# Mutations in a nanobody designed against Turicibacter PqqD

The nanobody (VHH) covered a surface of Turicibacter coenzyme PQQ synthesis protein D (PqqD) where strands bearing aromatic and methionine side chains met a hydrophobic helical patch bordered by acidic residues. Its framework lay against the strands, and CDR3 reached across to the helices. All structures and outcomes here are computational predictions, and real binding may differ.

Target sequence: MTLSTVVERNHDIDATEIDGEKVMMDLERGQYFMLNGVGSVIWDLTAEPISVQGIVEKLIAEYEVTADECELEVKDFLHELHHANLVMIHA

Starting nanobody: EVQLVESGGGVVQPGRSLRLSCAASGFTFDDFIDHWVRQAPGKGLEWIGNIDYDGTKKYNPSLKSLVTISRDDSTNTLYLQMNSLRAEDTAIYYCAKAEKIGRAYLYLMEPVYWGKGTLVTVSS

A model of the two together, with the target as the first chain:
């Protein structure tokens, strides 16, 4: 995964916002997931295809985080979302 | 062996209250977040709410006025109090223990252990 990697959320997952967080249901697996506030922002950004760089740029505009720190944390988070089948990775 | 066992389900009349219990056993370490989830007949899962290990509670806004989550750490028992029950509250109710994956400000929460569920039928 690089800054140019494009991600998009899995649109088959229903999400409900609860106090700035998301609860998401995977009906096929009989499973649910929750994201905290910053995770919820990333989820909203992936409503359409977006690069890792695009996500980082939006986060550093809103939060006090360096680009390098943000990139590492965003990549790790997106890897976890992809493992959970919550996002799709495009080449 | 790790187990979560729900109890307290059954047939109740509309307008009545019911308290469900979830007994946890076999856990050496309990770093999990406790959740209640339900599934009505022919429908998907619906998240009810959770209680963090510091006692902070969150609820599904559509159910917030009808339910209360509590926990007794001395007995490892999670509770769901439901009031003013309606026919649409008929469901199998599950407790779950979830872990946070990531950092305090950026994480995914995922259930790791589930109970078998307890059936609540609200019927006159």

Numbering is sequential along each chain, not by an antibody scheme. All mutations were in the binder, and each round was compared with the parent sequence, the best design up to that point.

Round 1. H35M, K58R, A98I and Y107V together scored far below the parent sequence. Binder H35 in CDR1 had hydrogen-bonded to target Y32, which A98 grazed. K58 in CDR2 had formed a salt bridge with target E21, and Y107 in CDR3 had rested on target N36. The variant could not be placed reliably, and no single mutation could be blamed.

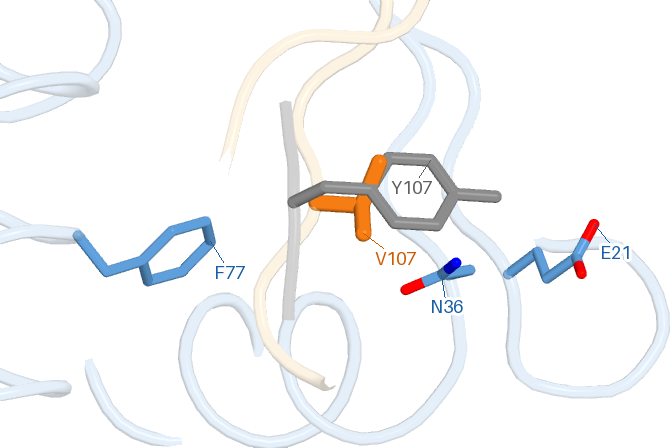
Y107V is shown with target E21, N36 and F77, with the old side chain gray, the new one orange and target residues blue. The close-ups each come from a single predicted structure, whose polar contacts are dashed; the text counts only contacts that most of the models share.

Round 2. L106H, in CDR3, gave a predicted loss. The leucine had sat against V38, I42, E73 and F77 on the target helices. No dependable pose emerged with histidine, whose polar ring probably suited this largely hydrophobic patch poorly.

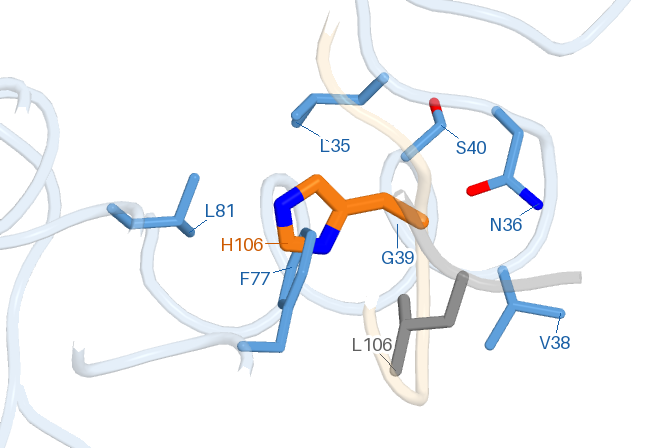
L106H is laid onto the earlier pose beside target V38, G39 and F77.

Round 3. With L106A and P111F, both in CDR3, the modelled interface improved, and the pair was carried forward. Alanine kept contact with target V38 and F77. Proline had touched target Y32, whereas phenylalanine also reached F33 and made a backbone hydrogen bond with Y32, plausibly using the amide hydrogen that proline lacks. Binder R103 gained a salt bridge to target D76, while binder H35 and V37 left target Y32. Neither mutation was tested alone.

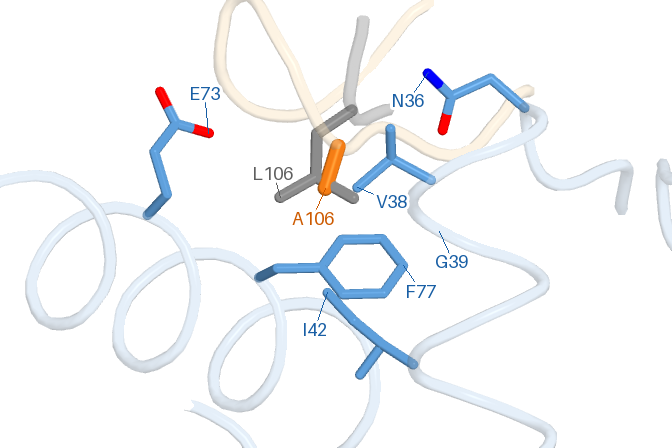
L106A is shown among target V38, I42, E73 and F77.

Round 4. F111R produced a large predicted loss. Phenylalanine had lain against target Y32 and F33, and the arginine variant had no reliable pose. A flexible, charged side chain was probably a poor substitute for a ring on this aromatic strand.

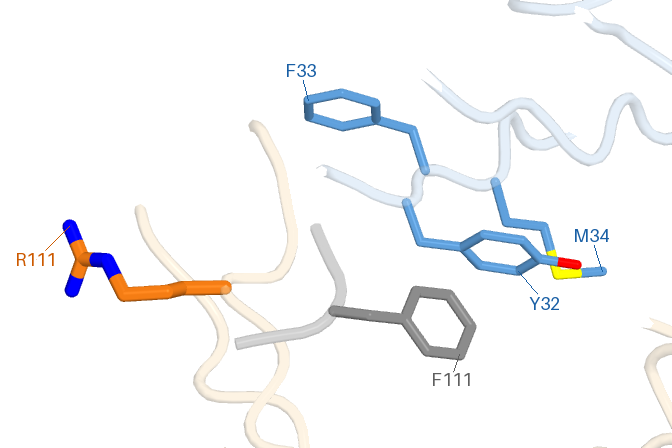
F111R is laid onto the earlier pose next to target Y32, F33 and M34.

Round 5. A106L with F111R made a much poorer predicted binder, again without a trustworthy pose. Restoring leucine where alanine had met target V38 and F77 did not rescue the arginine, which could account for the loss by itself.

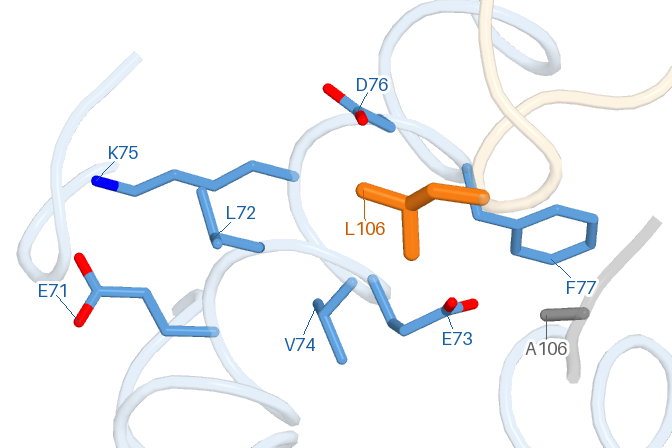
A106L is laid onto the earlier pose with target E73, D76 and F77.

Round 6. Y107F scored about level with the parent sequence and was not kept. Both residues lay against target N36 and hydrogen-bonded to it through their backbone, suggesting that the tyrosine hydroxyl contributed little.

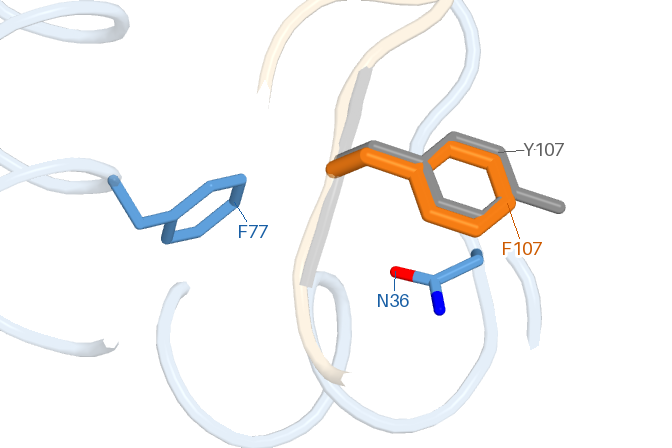
Y107F is shown beside target N36 and F77.

Round 7. K58R and Y105K scored below the parent sequence. Arginine preserved the salt bridge to target E21. In CDR3, lysine kept the backbone bond to target N36 but lost the tyrosine's packing against E73, and binder R103 also stopped packing there. Removing the ring seemed the likelier cause, even though lysine's charge complemented this acidic area.

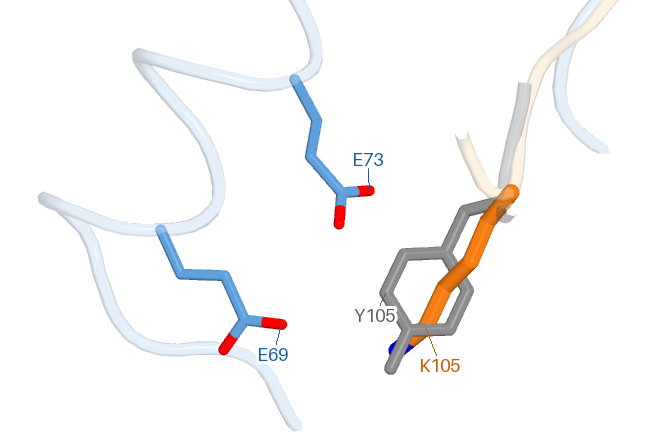
Y105K is shown near target E69 and E73.

Round 8. Under R103K and A106P, the modelled interface deteriorated sharply. The CDR3 arginine's salt bridges to target E73 and D76 gave way to a backbone bond from lysine to E80. Proline added contact with target G39 and I42, but binder Y105 lost its hold on target N36 and E73. Proline's constrained backbone may have reshaped the loop, although its effect was not isolated.

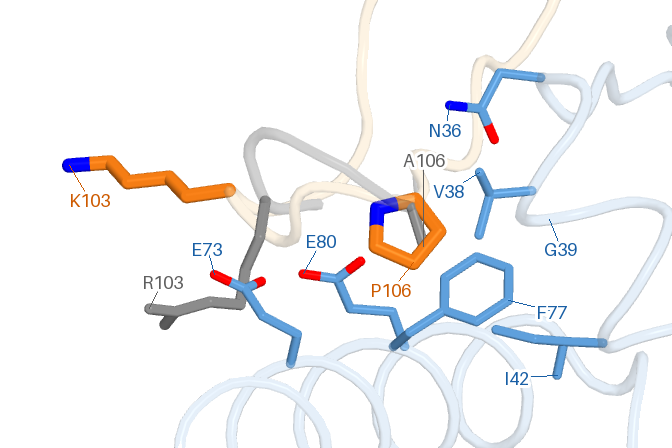
A106P and R103K are shown with target V38, I42, E73, F77 and E80.

Round 9. F111V was a poorer predicted binder. Valine retained the backbone bond and packing with target Y32 but no longer reached F33. Together with round 4, this suggested that the position needed both hydrophobic character and the reach of a ring.

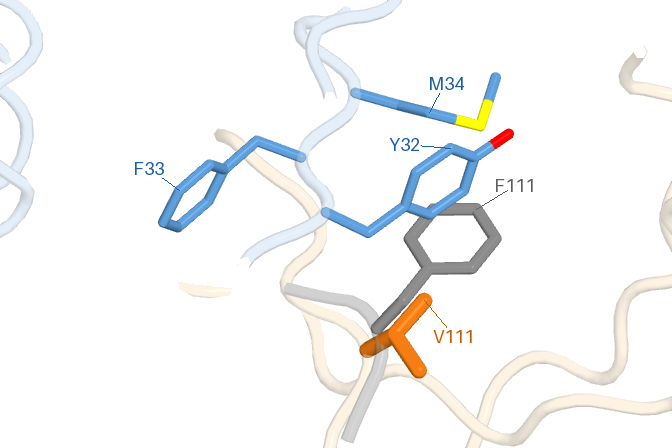
F111V is shown against target Y32, F33 and M34.

Round 10. Y105H, A106V, Y107Q and F111Y brought a large predicted loss. The pose shifted: the backbone partner of binder residue 107 changed from target N36 to M34, and that of residue 111 from Y32 to G30. Histidine met target F77 instead of E73, and valine met L35 instead of V38. CDR3 appeared to have slipped along the strand, a change that could not be traced to any one mutation.

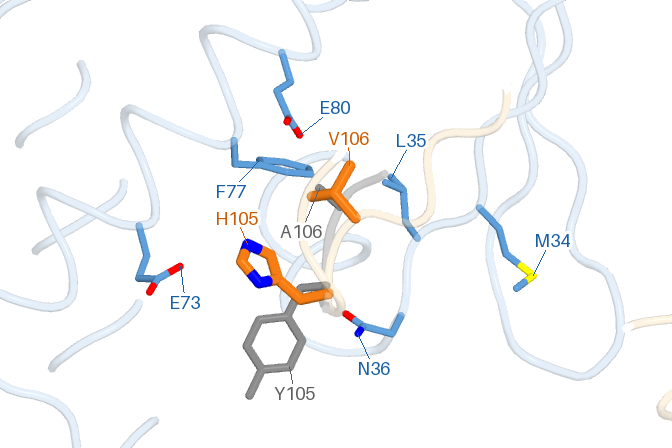
A106V and Y105H are shown near target L35, N36 and F77, with the old binder laid onto the new pose.

Round 11. K58R, R103P, Y105F and L108S scored far below the parent sequence. The salt bridge to target E21 survived, and phenylalanine reached target V38, Y63 and V65. However, proline gave up the salt bridges to target E73 and D76, and serine only brushed the surface, whereas this CDR3 leucine had rested on target F33. Either loss could have outweighed the added contacts.

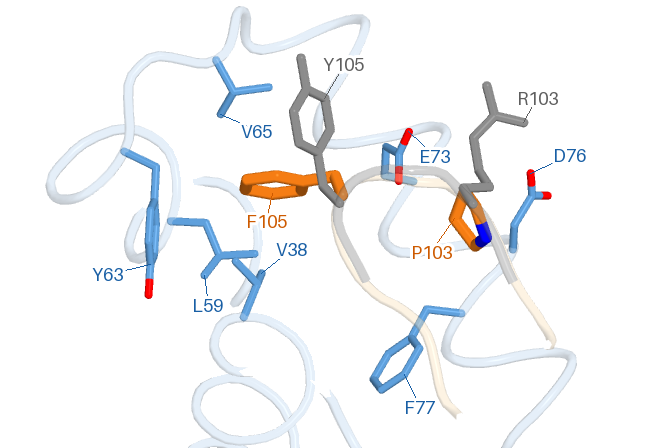
Y105F and R103P are shown with target V38, Y63, V65, E73 and D76.

Round 12. E110I, in CDR3, gave a large predicted gain and entered the parent sequence. Both side chains touched target F33, but isoleucine presumably covered the ring without the cost of drawing a carboxylate out of water. Removing a negative charge may also have suited the acidic target. Binder L45 and L108 gained contact with target M25 and L35, respectively, and binder Y105 added a backbone bond to target E73.

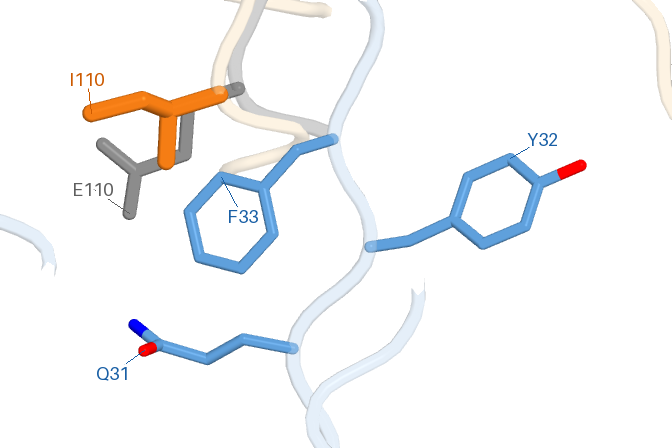
E110I is shown beside target Q31, Y32 and F33.

Round 13. With R103G, A104V, Y105D and I110E, the modelled interface deteriorated. Glycine removed the salt bridges to target E73 and D76, and valine lost alanine's backbone bond to E73. Aspartate gave up tyrosine's contacts with target E69 and put a like charge near E73. Returning glutamate to target F33 reversed the preceding mutation and probably contributed to the loss.

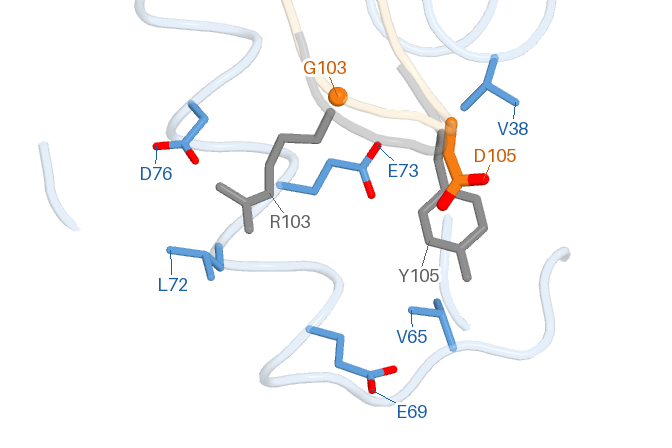
Y105D and R103G are shown near target E69, L72, E73 and D76.

Round 14. Y105F alone left the prediction essentially unchanged and was not adopted. The ring lost its hydrogen bond and packing with target E69 and met V38 and Y63 instead, while the backbone bonds from binder residues 104 and 105 to target E73 disappeared. The hydrophobic gains apparently balanced the polar losses.

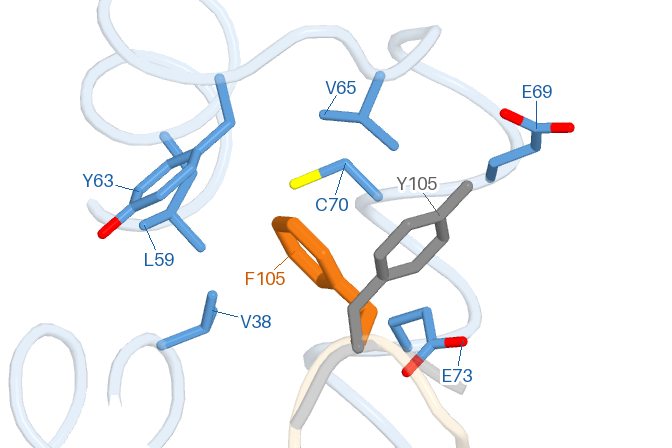
Y105F is shown among target V38, Y63, E69 and E73.

Round 15. I33V, I101R, R103G and Y105F made a better predicted binder, which became the parent sequence. At CDR3 position 101, arginine added a salt bridge to target E80, which isoleucine had only lain against. Glycine surrendered the bridges to target E73 and D76, and phenylalanine exchanged target E69 for V38, Y63 and V65. Binder residue 33, in CDR1, made no stable contact before or after. The new salt bridge was a plausible contributor, since Y105F alone had been neutral, but it was not tested separately.

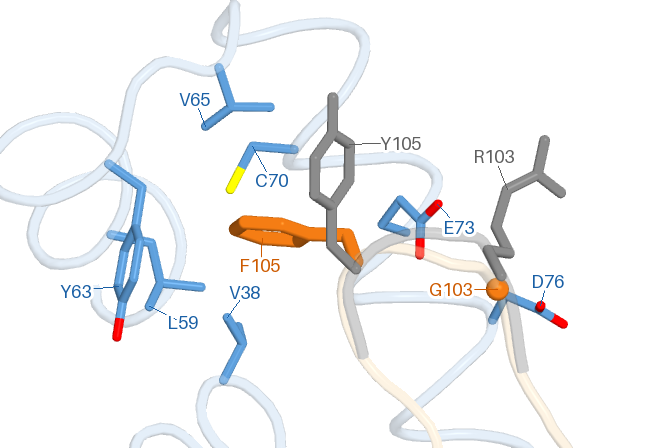
Y105F and R103G are shown with target V38, Y63, V65, E73 and D76.

Round 16. A106E caused a large predicted loss. Glutamate kept alanine's contacts with target V38 and F77 and reached I42, but it brought a negative charge into that hydrophobic patch, close to E73. The backbone bonds from binder residues 105 and 106 to target E73 were lost. Charge burial and repulsion were the likely causes.

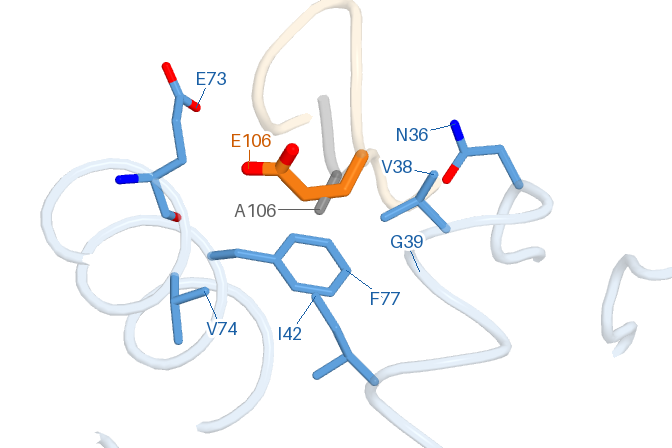
A106E is shown among target V38, I42, E73 and F77.

The best design came from round 15 and carried I33V, I101R, R103G, Y105F, L106A, E110I and P111F. It scored far above the starting nanobody, and its interface was predicted with confidence.

Final sequence: EVQLVESGGGVVQPGRSLRLSCAASGFTFDDFVDHWVRQAPGKGLEWIGNIDYDGTKKYNPSLKSLVTISRDDSTNTLYLQMNSLRAEDTAIYYCAKAEKRGGAFAYLMIFVYWGKGTLVTVSS

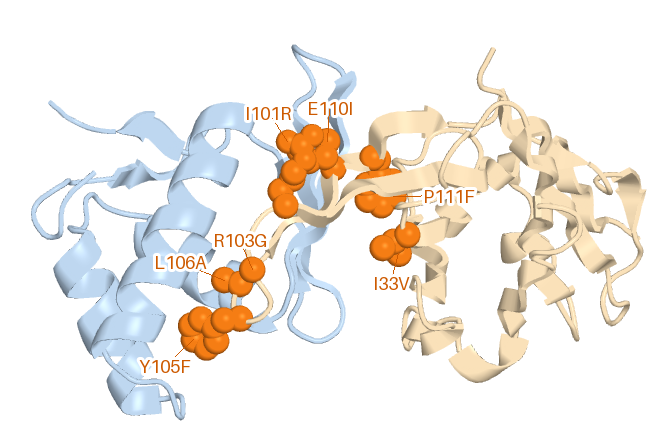
The final complex is shown with the target pale blue, the binder pale orange and the side chains that differ from the start as orange spheres.

The predictions favored a CDR3 whose backbone at binder positions 107, 109 and 111 paired with target N36, M34 and Y32. The clearest side-chain preferences were for hydrophobic residues against target F33: isoleucine at 110 and phenylalanine at 111. Tyrosine and phenylalanine served about equally at 105 and 107, and a nonpolar residue such as alanine suited 106. Leucine at 108 and an arginine facing the acidic helix, at 101 or 103, were supported only by combined mutations. Binder L45, W47 and W114 covered the target strands and K58 paired with target E21, although their importance was not isolated. The predictions disfavored histidine or glutamate at 106, glutamate at 110, and arginine or valine at 111, as well as the combinations that put proline at 103 or 106 or a charge at 105.